# Antibody Fv variants against a Ruminococcus DUF6673 protein

The target is a DUF6673 domain-containing protein from Ruminococcus.

Target sequence: MSQKKWQINGKEFELDLTDADAVERYENAFEDMTDAEKLIPKDGKASERIRACCSLFEKLFDTIFGEGTSEQIFEGVPTSISAYEEIYLSFLDFAQAQFEADAKQRSARLAKYTPNRKQRRAKKK

Starting Fv, heavy (HC) and light (LC) chains, each numbered sequentially: VH: QVQLVQSGAEVKKPGASVKVSCKAFGYTSKYDPVHWVRQAPGQGLEWVGWIFIYRGYTRYAQKFQGRVTMTRDTSISTAYMELSRLRSDDTAVYYCARLSRSGGDLWGIYWGQGTMVTVSS VL: DIQMTQSPSSVSASVGDRVTIACQASQSIENYLNWYQQRPGKAPQLLIYKASRLASGVPSRFSGSGSGTDFTLTINSLQPEDFATYYCQQLDTANFTFGGGTKLEIK

Folding the sequences together gives this model.
């Protein structure tokens, strides 16, 4: 079984990407972030652009894990694009590792149901 | 289900201001903007602006820049639109709406019932 | 600003007919386009979002298609409740322009 708990800043958040409802929240969160990124002002005050960008990450995590979760994830974190990106990259690493581990484990489980004795003998010959 | 309930009809004189409220009942995300759209009698829909509830960040149509202010009070799930220096051509029904552009909008799109604002001398 | 042009401005049709309404953007808006239905005296209601995605509770006789600059709303087998005004709206830029509307009238 893959690791289903993402650990960040001394906290942990559960996400099972073999669960259809969890995958749907995951997929919707990234689609929403992509759609919202285009509306971030390209002009105006830099501080407002930074806050708008950070809000994209906050919404992403609230969509995936539930409303209010981003407050816990970013507790004590300065409103900095680089600081928020590091947390985002940590989550991406967690999700990727889960996808890879689950795919590998599923492949191994399905191998039990292949007629391996007949197939292996036929291939050797 | 989400329901948006707006304040009642208003009659104003030219030069006055009007403030329309939009209260949400049911679950709403703080990340979804509230849009304001108006419709003059016999006319089409015209976008006025939106407010990002969480940060109070706003965008206004150029036509209304300098005359419109959008605010919110998250403690009572209410958004506000204030339009100043009213003219007779501001006579319209004013709608609040939660409009989605993403494919992941599980809450759908909801409109308030509209608020008739009449500007006459 | 992105200009949204709807055609026709009105159409007469009978119950059971198939109706097609067009919307054209002055520049590419990818698929960031919504369709709304507005019955007389009522607030608009979302029919289609992201050009082709059917909103919750909307009957399957409604469909949307297109991307870039040219978009179509299709209503198959018109019902009495479908006689209303239809609006497209672009959501690609922050100033969310509406089309001029198409009034669908009973013949």
């Amino acid at each position: 079984m893959s690791q289903k708990k993402w650990q960040i800043n001394g906290k942990e958040f559960e996400l099972d990407l073999t669960d259809a409802d969890a995958v749907e929240r995951y997929e919707n969160a990234f689609e929403d972030m992509t759609d919202a990124e285009k509306l971030i002002p390209k002009d105006g005050k830099a501080s407002e652009r930074i806050r708008a960008c950070c809000s994209l990450f906050e919404k992403l995590f609230d969509t995936i894990f539930g409303e209010g979760t981003s407050e816990q994830i970013f507790e004590g974190v300065p409103t900095s694009i680089s600081a928020y990106e590091e947390i985002y990259l940590s989550f991406l690493d967690f999700a990727q590792a889960q996808f890879e581990a689950d795919a590998k484990q599923r492949s191994a489980r399905l191998a039990k149901y292949t007629p391996n004795r007949k197939q292996r003998r036929a291939k050797k010959k | 289900q989400v329901q948006l309930v707006q304040s009642g009809a208003e009659v104003k004189k030219p030069g006055a201001s009007v403030k329309v409220s939009c209260k949400a009942f049911g679950y709403t995300s703080k990340y979804d903007p509230v849009h304001w759209v108006r419709q003059a009698p016999g006319q089409g829909l015209e976008w006025v602006g939106w407010i990002f509830i969480y940060r109070g960040y706003t965008r206004y149509a150029q036509k209304f820049q300098g005359r419109v202010t959008m605010t919110r009070d998250t403690s009572i799930s209410t958004a506000y639109m204030e339009l100043s220096r009213l003219r007779s051509d501001d006579t319209a029904v004013y709608y609040c709406a939660r409009l989605s552009r993403s494919g992941g909008d599980l809450w759908g799109i909801y409109w308030g019932q509209g608020t008739m604002v009449t500007v006459s001398s | 600003d992105i200009q949204m042009t709807q055609s026709p401005s009105s159409v007469s049709a009978s119950v059971g007919d198939r109706v097609t309404i067009a919307c054209q953007a002055s520049q590419s808006i990818e698929n960031y386009l919504n369709w709304y239905q507005q019955r007389p005296g009522k607030a608009p209601q979302l029919l289609i979002y992201k050009a082709s995605r059917l909103a919750s509770g909307v009957p399957s006789r409604f469909s949307g298609s297109g991307s870039g600059t040219d978009f179509t709303l299709t209503i198959n087998s018109l019902q009495p409740e479908d006689f209303a005004t239809y609006y497209c709206q672009q959501l690609d830029t922050a100033n969310f322009t509406f089309g001029g509307g198409t009034k669908l009238e009973i013949k």

All structures and binding effects here are computed, and none has been tested experimentally.

## The Glu31–Asp35 acidic patch

Trial 1, HC F52L + HC S102F + HC L106F, gives a far poorer predicted binder than the starting Fv, which is our baseline until a variant outranks it. In the baseline, HC Phe52 rests on target Ser55, HC Ser102 hydrogen-bonds to target Asp32, and HC Leu106 grazes target Glu24 and Asn28. The variant cannot be placed reliably. Replacing a hydroxyl with a bulky ring beside an acid may be costly, but no swap is isolated.

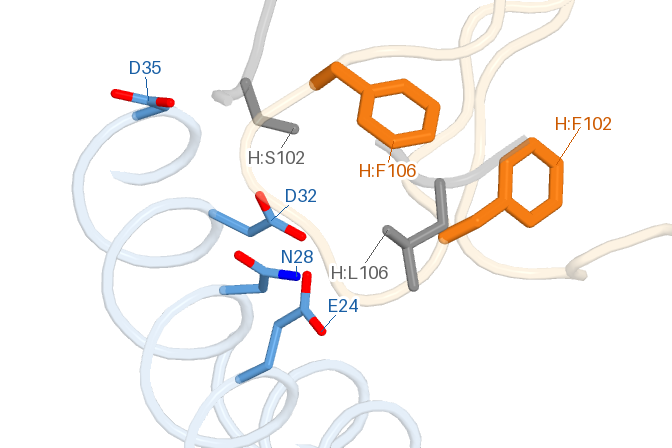
HC S102F + HC L106F overlaid on the baseline pose near target Glu24, Asn28, Asp32 and Asp35, with old side chains gray, new ones orange and target residues blue. Only one of the repeated predictions is pictured each time, with dashes for its possible hydrogen bonds; the text goes by what most predictions agree on, which may be fewer bonds.

Trial 2, LC R53S, is strongly disfavored by the calculation. LC Arg53 forms a salt bridge with target Glu31, and with serine the model finds no convincing pose. This acid probably needs a long, positive partner here.

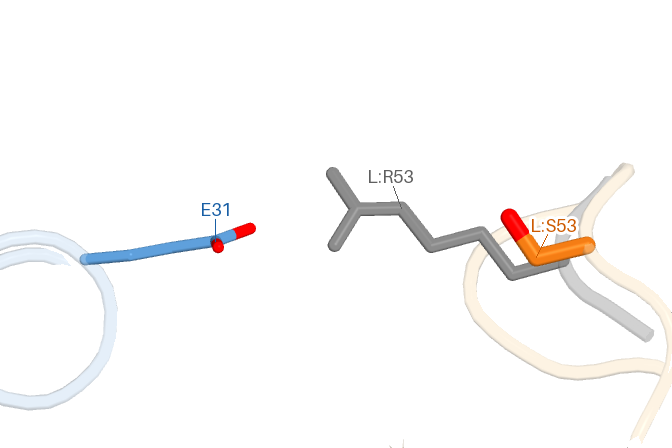
LC R53S overlaid on the baseline pose beside target Glu31.

Trial 3, HC R59V + LC Y32R + LC K50N, is a much poorer predicted binder. LC Tyr32 hydrogen-bonds to target Asp35 and lies against target Lys38, LC Lys50 pairs with target Glu31 and Asp35, and HC Arg59 just reaches target Pro41. The new geometry is uncertain. Lost charge pairing or an arginine near the target lysine could each contribute.

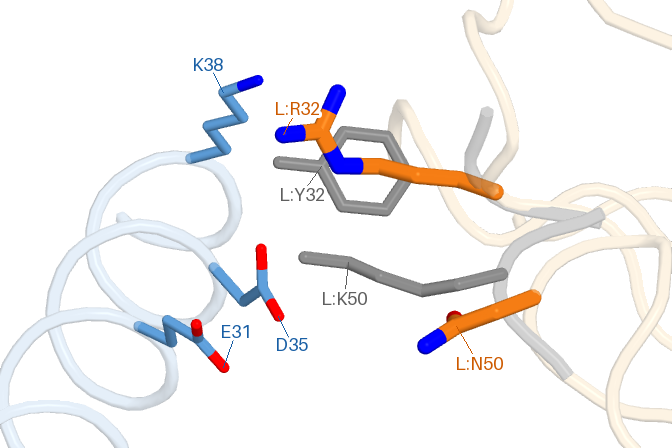
LC Y32R + LC K50N with target Glu31, Asp35 and Lys38.

## Heavy-chain contacts at Glu71 and Ala52

In trial 4, the calculation heavily disfavors HC K30N. HC Lys30 makes a salt bridge with target Glu71, whereas the variant has no dependable pose. Asparagine is shorter and neutral, suggesting that polarity alone is insufficient.

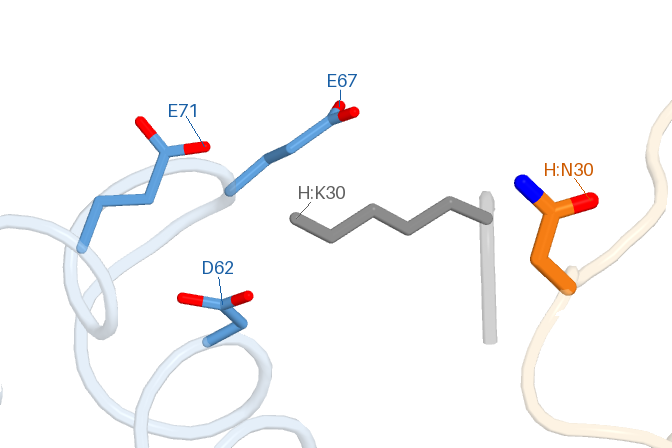
HC K30N with target Asp62, Glu67 and Glu71.

Trial 5, HC Y57I, is a better predicted binder and becomes the baseline. The tyrosine only skims target Glu48, while isoleucine packs against target Ala52. A compact, branched side chain may fit this helical surface more comfortably than a ring.

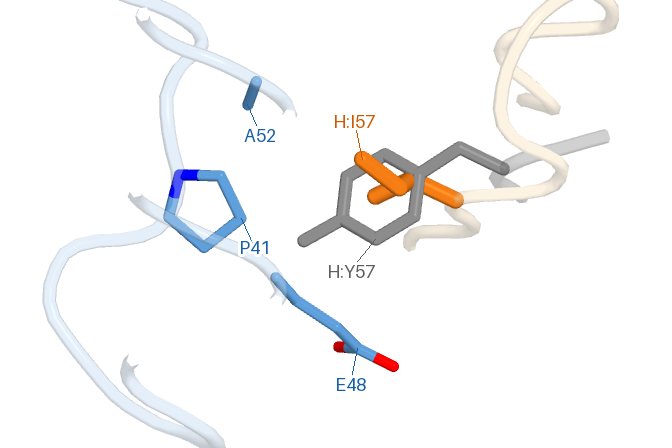
HC Y57I with target Pro41, Glu48 and Ala52.

## Around Lys38 and Leu39

Trial 6, HC P33Y + LC D92N, is strongly favored by the calculation, and both swaps carry forward. HC Pro33 has no consistent contact, but tyrosine reaches target Leu39. At LC 92, a salt bridge to target Lys38 becomes a hydrogen bond. LC Ala94 also settles against target Leu39, while HC Tyr27 loses its packing on target Glu67. Burying the leucine plausibly helps, although the two swaps cannot be credited separately.

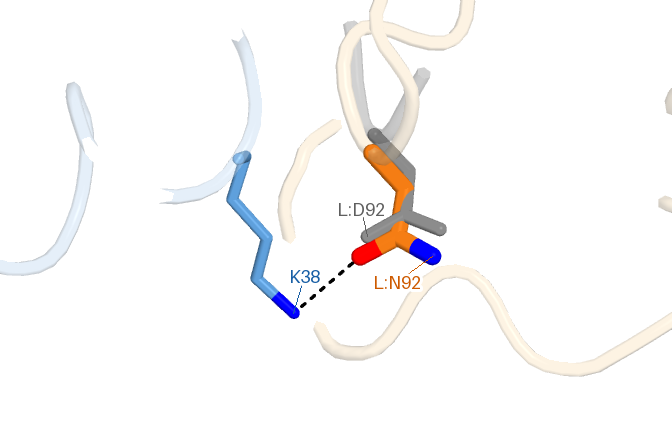
LC D92N beside target Lys38.

Trial 7, LC A94L, yields a far poorer predicted binder. Leucine touches target Leu39 as alanine does, but HC Trp50 and LC Phe96 lose that residue, and HC Ile57 leaves target Ala52. A new hydrogen bond from HC Arg59 to the backbone of target Asp43 does not compensate. The extra bulk appears to displace neighboring contacts.

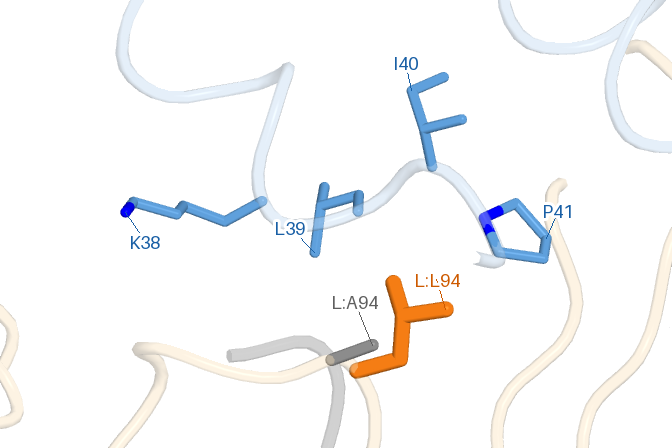
LC A94L with target Lys38, Leu39, Ile40 and Pro41.

Trial 8, HC Y33I + HC I57Y + LC E30D, is disfavored by the calculation. Packing between HC 33 and target Leu39 dwindles, and the salt bridge from LC 30 to target Lys38 fades to a marginal contact. HC Tyr57 keeps target Ala52 but exchanges Glu48 for Pro41, and HC Arg55 stops packing on target Arg51. Isoleucine and aspartate may simply be too short, despite remaining hydrophobic and acidic, respectively.

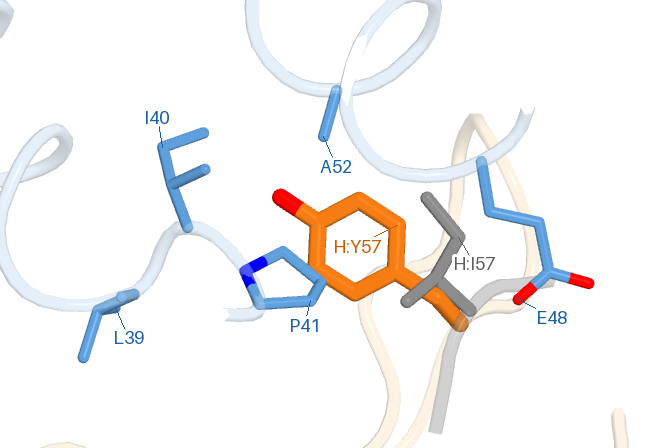
HC I57Y with target Leu39, Ile40, Pro41, Glu48 and Ala52.

## Along the Glu31–Leu39 helix

Trial 9, HC R101F + HC W107R + LC F96P, is a better predicted binder and replaces the baseline. HC 101 gives up a salt bridge to target Asp32 and lays its new ring across target Asp32, Asp35, Ala36 and Leu39, while its backbone hydrogen-bonds to target Lys59. HC 107 goes from packing on target Asp35 to salt bridges with target Glu31, Asp32 and Asp35. LC 96 loses target Leu39, but HC Trp50 and LC Ala94 gain target Pro41. Broader nonpolar packing may explain the gain, though the swaps are only tested together.

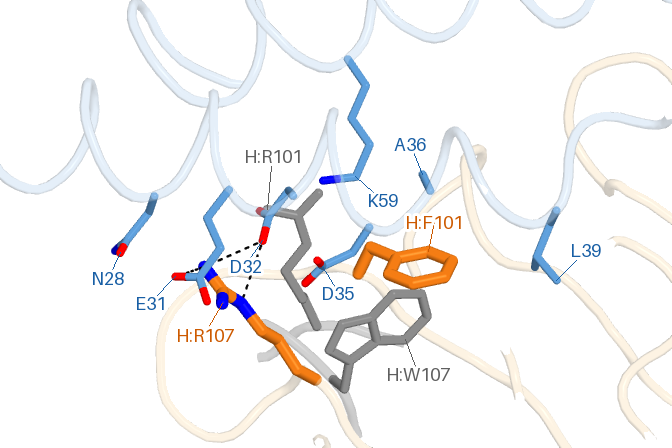
HC R101F + HC W107R, with the old binder overlaid on the new pose, near target Asn28, Glu31, Asp32, Asp35, Ala36, Leu39 and Lys59.

The calculation strongly disfavors trial 10, HC Y33G + LC E30R. Glycine removes the ring that covers target Leu39. Arginine replaces a salt bridge to target Lys38 with a close approach of like charges, and LC Asn92 loses its hydrogen bond to that lysine. Both lost packing and repulsion are plausible causes.

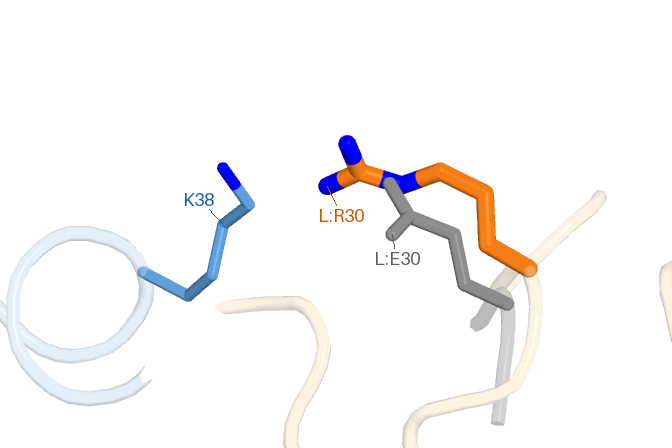
LC E30R beside target Lys38.

## CDR-H2 and the acidic surfaces

Trial 11, HC R55Y + HC G103S, leaves predicted binding about the same, so the baseline stays. Tyrosine keeps the packing on target Arg51 without the like charge, but forfeits a hydrogen bond to target Ser55 and a salt bridge to target Glu58. Where glycine hardly makes contact, HC Ser103 meets target Asn28 and makes a backbone hydrogen bond to target Asp32. HC Ile57 loses target Ala52. The gains and losses may cancel.

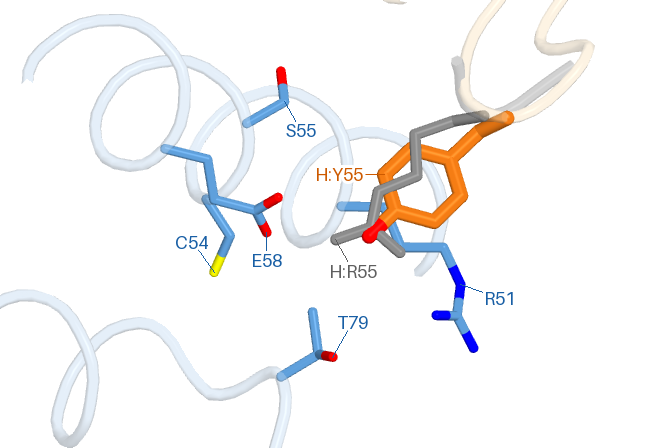
HC R55Y with target Arg51, Cys54, Ser55, Glu58 and Thr79.

Trial 12, HC R107Y, is a comparable predicted binder and is not kept. The arginine's salt bridges to target Glu31, Asp32 and Asp35 vanish, and tyrosine finds no lasting contact. The contacts do not explain this tolerance, which cautions against crediting those bridges for trial 9.

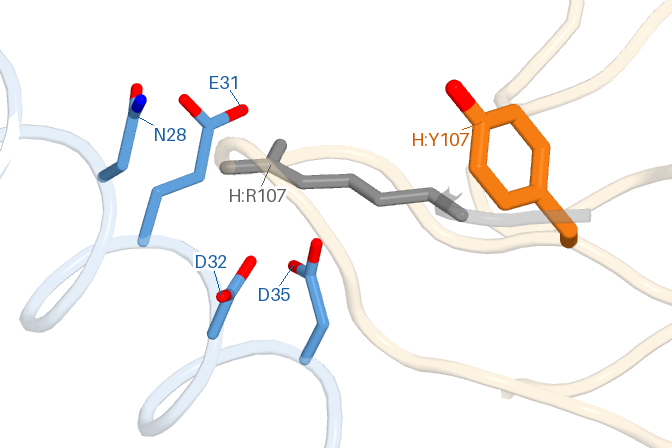
HC R107Y with target Asn28, Glu31, Asp32 and Asp35.

Trial 13, HC I57A + LC Y32N + LC N92Q, is a poorer predicted binder. Alanine loses the isoleucine's packing on target Glu48 and Ala52. LC Asn32 retains target Lys38 but not Asp35, and LC Gln92 merely brushes target Lys38 instead of hydrogen-bonding to it. LC Lys50 also loses its bridge to target Glu31, although HC Arg55 escapes the like charge of target Arg51. Several small losses may add up.

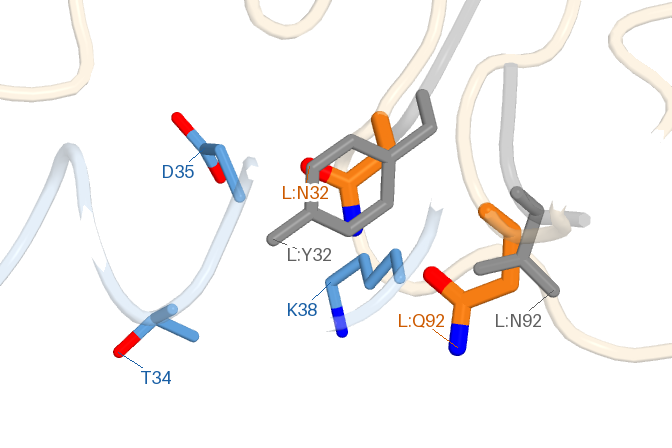
LC Y32N + LC N92Q with target Thr34, Asp35 and Lys38.

Trial 14, HC Y27K, is neither favored nor disfavored by the calculation, and the baseline stands. Tyrosine scarcely reaches target Glu67, and lysine makes no steady contact. A nearby acid does not guarantee a salt bridge.

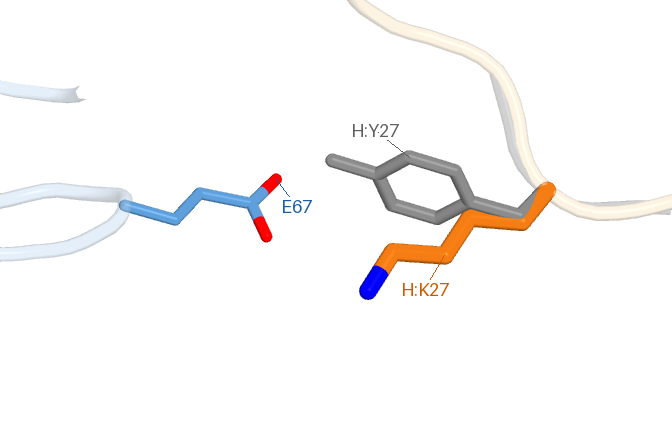
HC Y27K near target Glu67.

Trial 15, HC Y54D + HC R55K, again leaves predicted binding essentially unchanged and is not carried forward. HC Tyr54 packs on target Ser55 and Glu58 and hydrogen-bonds to the latter. Aspartate bonds to the serine instead, placing its charge near the glutamate. HC Lys55 preserves the arginine's bonds to both, without the close like charge at target Arg51, which may offset the cost.

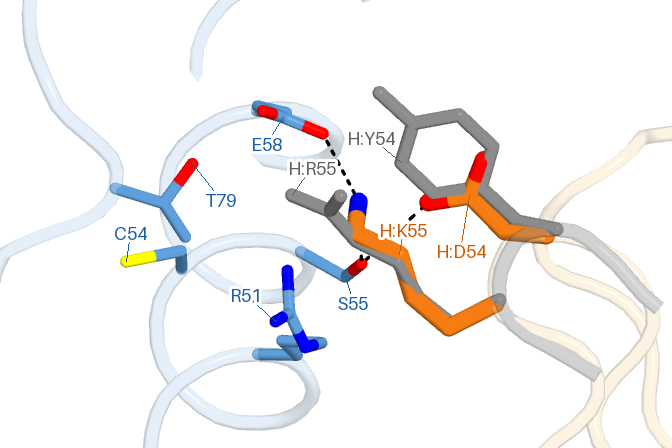
HC Y54D + HC R55K with target Arg51, Cys54, Ser55, Glu58 and Thr79.

## The whole interface

The top-ranked design is that of trial 9, a far better predicted binder than the start, with a confidently modeled interface. It carries HC P33Y + HC Y57I + HC R101F + HC W107R + LC D92N + LC F96P.

Its sequence: VH: QVQLVQSGAEVKKPGASVKVSCKAFGYTSKYDYVHWVRQAPGQGLEWVGWIFIYRGITRYAQKFQGRVTMTRDTSISTAYMELSRLRSDDTAVYYCARLSFSGGDLRGIYWGQGTMVTVSS VL: DIQMTQSPSSVSASVGDRVTIACQASQSIENYLNWYQQRPGKAPQLLIYKASRLASGVPSRFSGSGSGTDFTLTINSLQPEDFATYYCQQLNTANPTFGGGTKLEIK

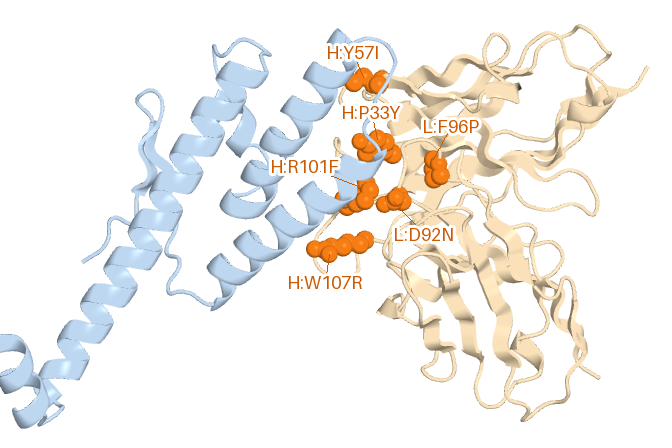
The final complex, with the target pale blue, the binder pale orange and side chains that differ from the start as orange spheres.

The predictions favor aromatic rings at HC 33, HC 50 and HC 101 around target Leu39, with a small alanine at LC 94 and isoleucine at HC 57 near target Ala52. They favor long, positive side chains at HC 30 and LC 53, facing target Glu71 and Glu31, respectively. Combined swaps also support keeping LC Tyr32 and LC Lys50 at target Asp35, and LC Glu30 and LC Asn92 at target Lys38. HC 27, 54, 55, 103 and 107 appear more tolerant.

The calculations argue against bulk at LC 94 and against short, neutral residues at HC 30 or LC 53. Less directly, they discourage shrinking HC 33 or placing positive charge beside target Lys38.